User: My target is the protein-export chaperone SecB: MSQDNNAAPATPENAPIFQLKSVYVKDLSFEAPNTPEIFFNQAEPKIEVNLRNEMRQLDADHHEVTLIATVTAKADDKTLYIVEVHQGGAFMLKNIPPEAGNVVLNVNSPTILFPYLRESISSAIIRGGFQPLLLAPVNFEAIYQQNLAREQAAAAEAEPVTKH

The starting design is an 84-residue minibinder: ERYYFDIYAGNLSPEEALEKLEEIGEEYPEILREYIGDEDATIEIYFDPEEGIVTVFVYNEDGRSASLVAYIDDSMIIVFIVIR

Here is the predicted structure of the unmutated complex.
Amino acid sequence: MSQDNNAAPATPENAPIFQLKSVYVKDLSFEAPNTPEIFFNQAEPKIEVNLRNEMRQLDADHHEVTLIATVTAKADDKTLYIVEVHQGGAFMLKNIPPEAGNVVLNVNSPTILFPYLRESISSAIIRGGFQPLLLAPVNFEAIYQQNLAREQAAAAEAEPVTKH
Amino acid sequence: ERYYFDIYAGNLSPEEALEKLEEIGEEYPEILREYIGDEDATIEIYFDPEEGIVTVFVYNEDGRSASLVAYIDDSMIIVFIVIR
Repeated sequence: MSQDNNAAPATPENAPIFQLKSVYVKDLSFEAPNTPEIFFNQAEPKIEVNLRNEMRQLDADHHEVTLIATVTAKADDKTLYIVEVHQGGAFMLKNIPPEAGNVVLNVNSPTILFPYLRESISSAIIRGGFQPLLLAPVNFEAIYQQNLAREQAAAAEAEPVTKH
Repeated sequence: ERYYFDIYAGNLSPEEALEKLEEIGEEYPEILREYIGDEDATIEIYFDPEEGIVTVFVYNEDGRSASLVAYIDDSMIIVFIVIR
């Protein structure tokens, strides 16, 4: 067998569909409250990055995935900048089982949106007059698979033990 | 079931990473209550600073629940949330 499953081959009318329909920035903010004096501070900046997702279903076939990144840079407890971007994407999912749909929306959708988010973050920081920051690559598949396994193991342990 | 991730990265020291992990364990239980829509839901928090892991369970009598696993992985803090 050319594939390791016994399911009937997909036909054109029931083939799985995953399609990016639209890409858009939902929110973009940049603050640099201590410019220009902070440019003279030579302390090594501390960079904190938060990256999270949100999902909502728009209709039977369409979902919005939003990647949200917040980058905070500080030196000597003074803020260099705070930038936040909400990167949205609308996706069509058809003929995809629910379990596979969770994977697609938590792995494939963030993977598609991440380069757009990365560019928006870097562009804002450069416009503020600061050294550019390029968000490091993220392996969303590894994060999803490893964390699902960790959560399932933790939940199974808690259920056999009194957890009130 | 819905899944969410929350990733914290930066040039944090090991001590700063543990402090952030502890903050996650303090802040997220109420967020999980909001996710299941029950401000009175039961909260259980398990923090293991030696392994660098926080686990949070939030649940109610109606069978709605949310869970969080957060941990330090190299230079990142990874938070994973499941809403049931």

How does it sit?

Model: The binder's first strand pairs with the target strand running from K46 to N53, and binder F5 nestles among target L51, R52, N53, P110 and F140. Binder V69, Y71, I78 and F80 cover the target helix around I143 to E151. All structures and outcomes here are computed predictions, not measurements.

User: Is a mutant with Y3R, D6E and Y59L at least as good as the start?

Model: Yes, it is predicted to be far better, and becomes the parent sequence. R3 gives up the tyrosine's contact with target L148 but gains a salt bridge to E151 and a backbone hydrogen bond with N106. E6 keeps the hydrogen bond to target N50, and position 59 stays off the interface. The new charge pair plausibly helps, though the replacements come together.

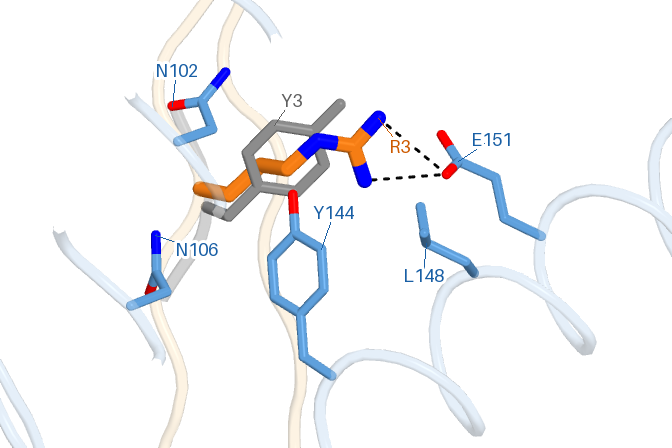
Y3R near target N102, N106, Y144 and E151, with the old side chain gray, the new one orange and target residues blue. In every panel, a dashed line is a polar contact in that particular model; the text counts only contacts that most of the models share.

User: What about R3W, L12E and I45N: tighter, looser or the same?

Model: Much looser, by prediction. W3 lies against target Y144 and L148 but cannot form the salt bridge to E151, a likely cost. Position 12 only grazes the target and 45 makes no lasting contact, although binder N11 loses backbone bonds to target K46 and I47.

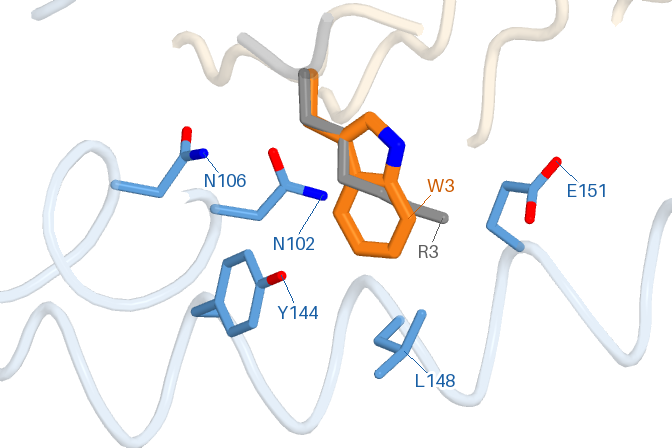
R3W near target Y144, L148 and E151.

User: Would Y71W strengthen the grip?

Model: Yes, the predicted grip is stronger, and W71 joins the parent sequence. The tryptophan loses the tyrosine's hydrogen bond to target N147, keeps the one to Q146, and spreads across I143, Q146, N147 and R150. Its broader ring probably covers this helix face better.

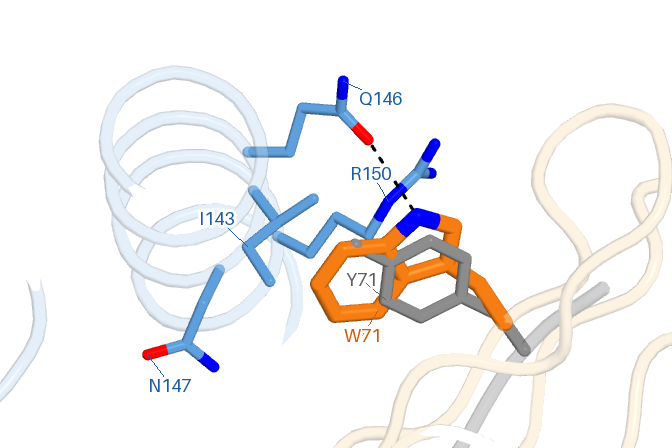
Y71W beside target I143, Q146, N147 and R150.

User: What would you anticipate from I7H, V69P and V82S?

Model: A steep predicted decline, with no reliable placement on the target. In the parent sequence, I7 touches target L51 and I143, a greasy spot that may not suit histidine. V69 meets target R150, and proline there could disrupt the binder's strand. V82 only brushes target E151. The blame cannot be divided.

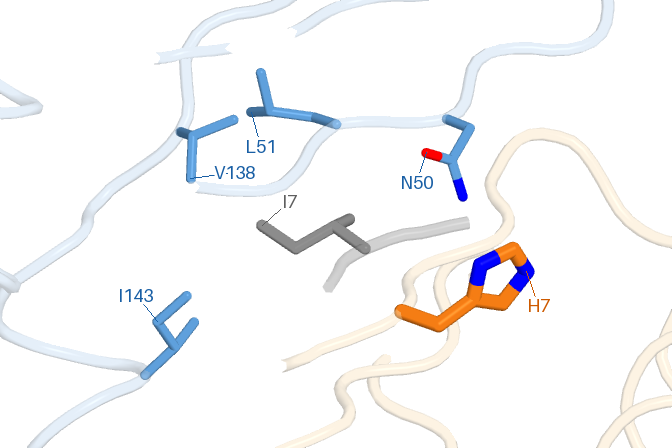
I7H near target L51 and I143, with the mutant laid onto the earlier pose.

User: Does a mutant with E1N, F5T and A9Y match the parent sequence?

Model: No, it is predicted to fall short. F5 fills a pocket lined by target R52, N53, L67, P110 and F140, whereas T5 only hydrogen-bonds to N147, and the binder shifts. Y9 gains contacts with target A136 and V138, and position 1 loses just a faint touch. The vacated pocket seems the likeliest cause.

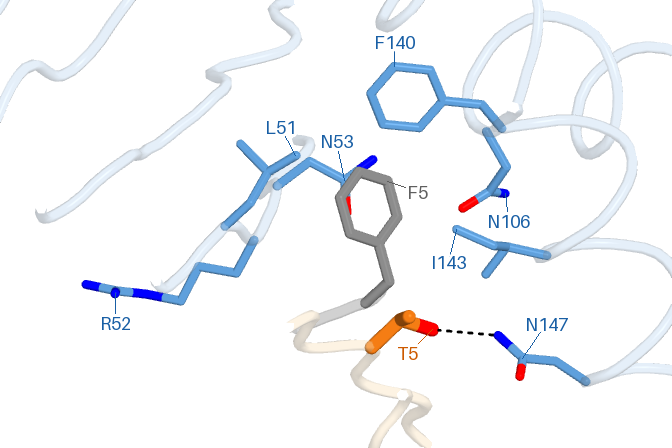
F5T near target R52, N53, F140 and N147.

User: What is the verdict on V69I, V82I and R84H?

Model: About the same predicted binding, so none is kept. I69 adds target E151 to the valine's contact with R150. I82, like V82, merely skims E151, and neither residue at 84 holds the target steadily.

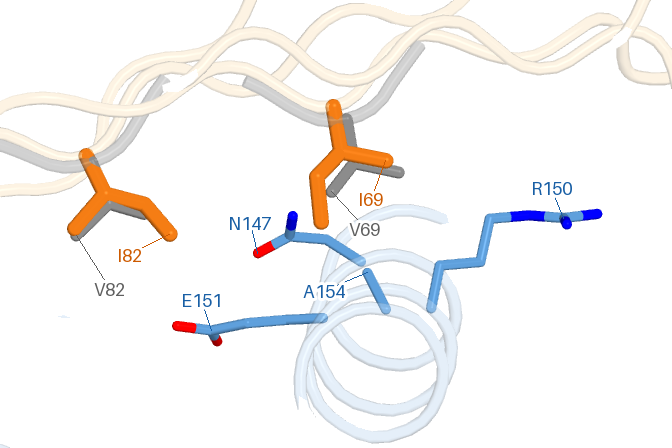
V69I and V82I near target R150 and E151.

User: Would R3V, E6P and F80Y improve the hold?

Model: No, the predicted hold is far weaker, and no dependable pose emerges. Valine cannot make R3's salt bridge to target E151. Proline removes the side chain that hydrogen-bonds to target N50 and may distort the pairing strand. Y80 adds a hydroxyl where F80 meets target I143, Y144 and N147. Any of these could contribute.

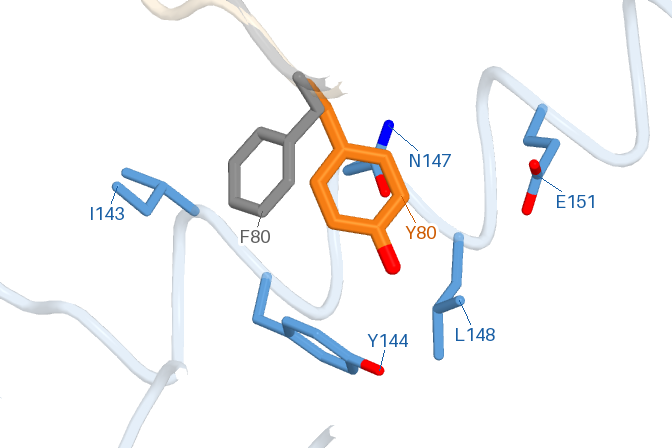
F80Y near target I143, Y144 and N147, with the mutant laid onto the earlier pose.

User: What should I expect from F5S, N11M and E16W?

Model: A large predicted decline, with the binder sitting differently. S5 no longer occupies the pocket, M11 loses the asparagine's hydrogen bonds with target K46 and I47, and W16 touches K46 without the former salt bridge. Both ends of the paired strand appear to lose their anchors.

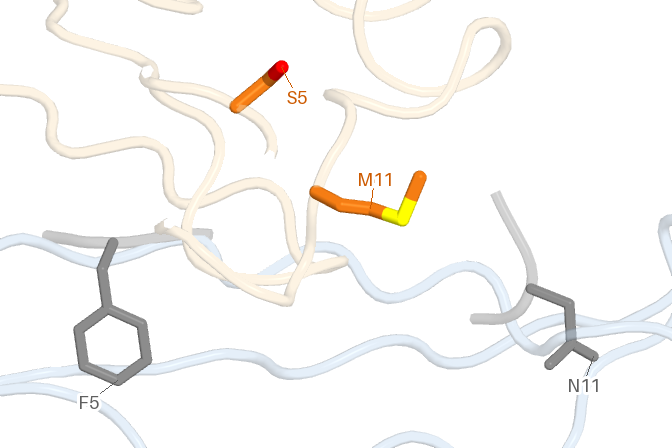
F5S and N11M, with the old binder laid onto the new pose and no target residue close enough to draw.

User: Does F80L hold up against the parent sequence?

Model: No, it falls far short in the prediction. F80 touches target I143, Y144 and N147, but leucine reaches only N147. Binder R3 also loses contacts with target N106, Y144 and N147. This suggests that the ring both covers the helix and helps position the arginine.

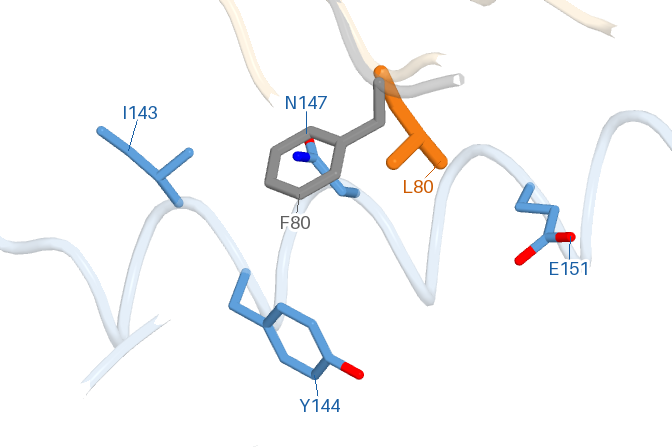
F80L beside target I143, Y144 and N147.

User: Tighter, looser or unchanged with R3Y, A9R and W71Y?

Model: Predicted to be much looser. Y3 regains target L148 but forfeits the E151 salt bridge, and Y71 drops the contact with I143. R9 hydrogen-bonds to the target backbone at A136 and P137, while binder N11 and E16 lose bonds to target I47 and K46. Y71W helps on its own, so undoing it probably explains part of this.

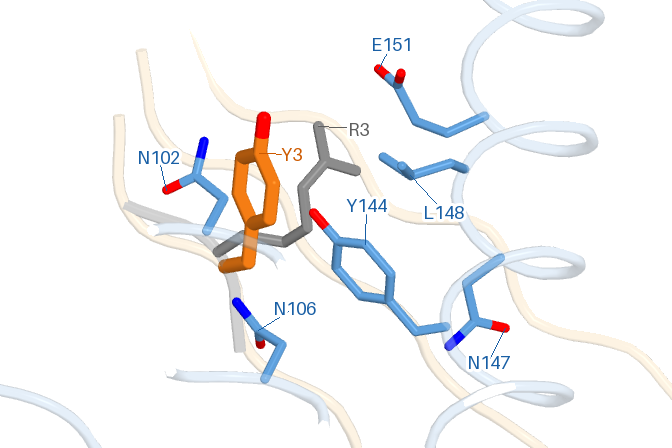
R3Y near target Y144, L148 and E151.

User: Would F5E make the binder grip harder?

Model: No, the modelled grip weakens greatly, leaving no trustworthy pose. This lone replacement swaps an aromatic ring for a charge at the pocket lined by target L67, P110 and F140. Burying a carboxylate there is presumably costly, even with target R52 nearby.

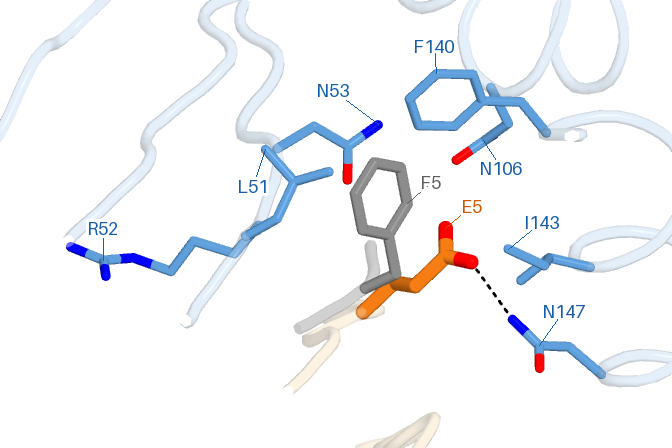
F5E near target R52, N53 and F140.

User: What outcome is likely for F5D, E6N and D73A?

Model: A sharp predicted decline, again without a convincing pose. D5 resembles E5 in offering an acid to a largely nonpolar pocket, which may be explanation enough. N6 shortens the side chain that meets target N50 and R52, and D73 has only a glancing contact with target Q146 to lose.

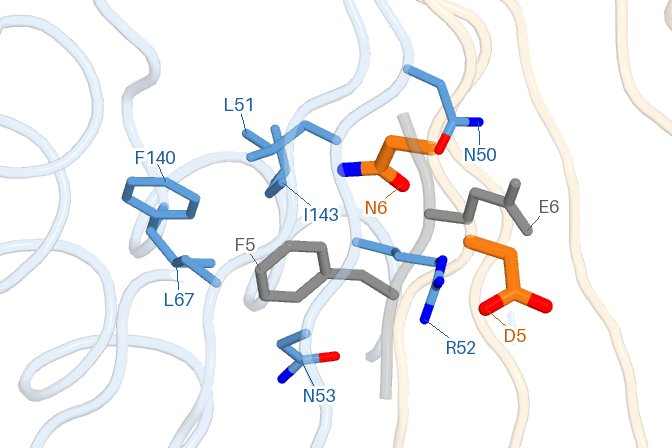
F5D and E6N near target N50, R52, L67 and F140, with the mutant laid onto the earlier pose.

User: Is R3E at least level with the parent sequence?

Model: No, it is predicted to be far behind. E3 hydrogen-bonds to target N102 and Y144, but places a negative charge near E151, where arginine forms a salt bridge. As the only replacement, it supports the inference that positive charge suits this spot.

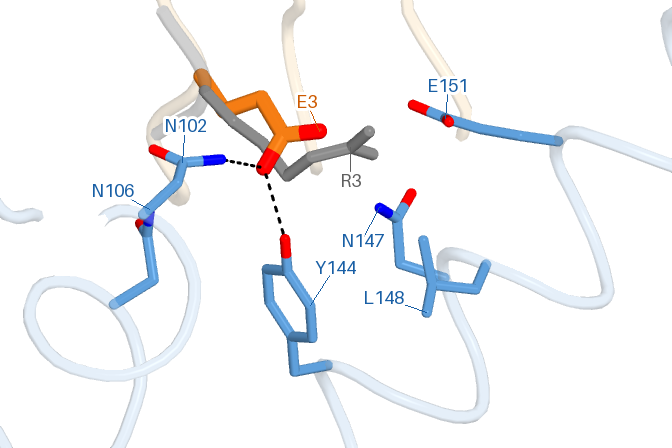
R3E near target N102, Y144 and E151.

User: How would you call E1R, F5V and E16G?

Model: Much looser in the prediction. R1 gains a salt bridge to target E151, but G16 loses the one to K46. V5 makes only faint contacts where phenylalanine fits snugly, the binder shifts, and R3 loses its hold on target N106 and Y144. Valine is nonpolar, but seems too small.

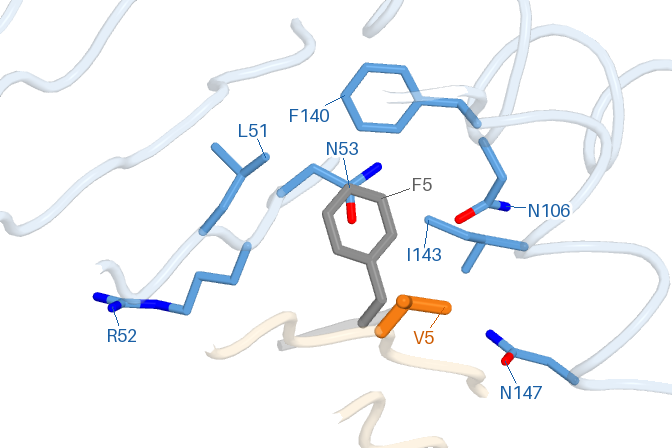
F5V near target L51, R52, N53 and F140.

User: Would F5Y, A9F and D73S strengthen binding?

Model: No, predicted binding is far weaker. Y5 keeps the backbone pairing with target N53 and the contact with F140, but loses R52, L67 and P110, perhaps because its hydroxyl fits poorly. F9 gains target A136 and V138, and position 73 still only brushes Q146. Every mutant with a bulky residue at 9 also fares worse, so the tyrosine may not be solely responsible.

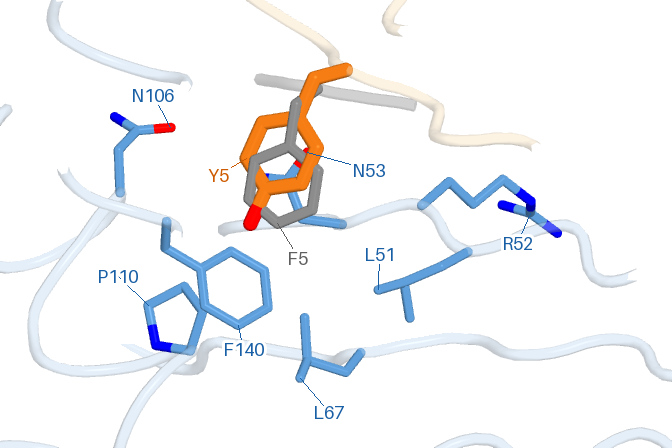
F5Y near target N53, L67, P110 and F140.

User: What do you anticipate for I53V, V69I and V82R?

Model: A predicted improvement, and all three are kept. R82 turns the valine's faint touch on target E151 into a salt bridge, I69 meets R150 and E151, and binder position 53 still only grazes R150. R3 also gains a salt bridge to target E99. Since V69I brings no gain alongside V82I and R84H, R82 is the likelier contributor, though it is not isolated.

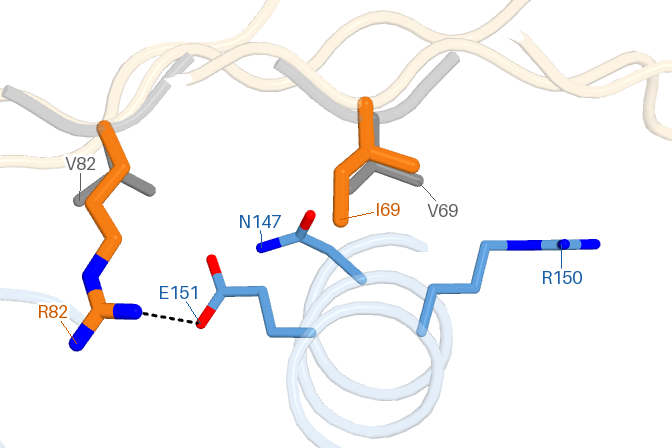
V69I and V82R near target R150 and E151.

User: Which design comes out best?

Model: That last mutant, predicted to bind far better than the start, with a confidently modelled interface. It carries Y3R, D6E, I53V, Y59L, V69I, Y71W and V82R: ERRYFEIYAGNLSPEEALEKLEEIGEEYPEILREYIGDEDATIEIYFDPEEGVVTVFVLNEDGRSASLIAWIDDSMIIVFIRIR

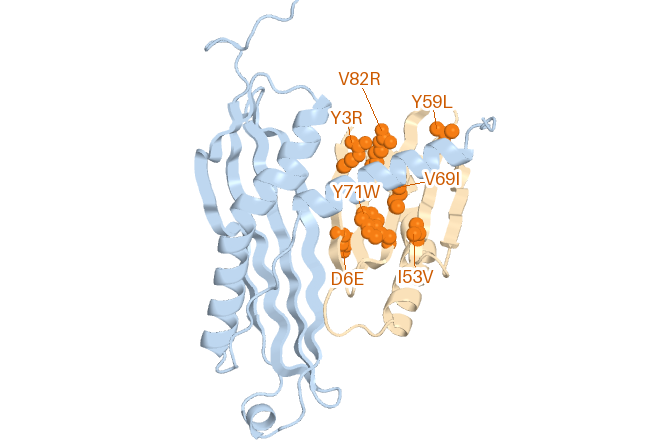
The whole final complex, with the target pale blue, the binder pale orange and side chains that differ from the start as orange spheres.

User: So what does this target want from a binder?

Model: The predictions favor a binder strand paired along target K46 to N53, with phenylalanine at position 5 in the pocket of target L67, P110 and F140. The best design also keeps I7 against target L51, E6 bonded to N50, and N11 and E16 holding K46, though none of these is tested alone.

On the target helix from I143 to R150, they favor large aromatic side chains: tryptophan over tyrosine at binder position 71, and phenylalanine over leucine at 80. Near target E151 and E99 they favor positive charge, from arginine at 3 and probably at 82.

They argue most directly against acids at 3 or 5 and against shrinking F80. Small residues or tyrosine at 5, bulk at 9 and prolines within strands also look unfavorable, but those appear only alongside other replacements.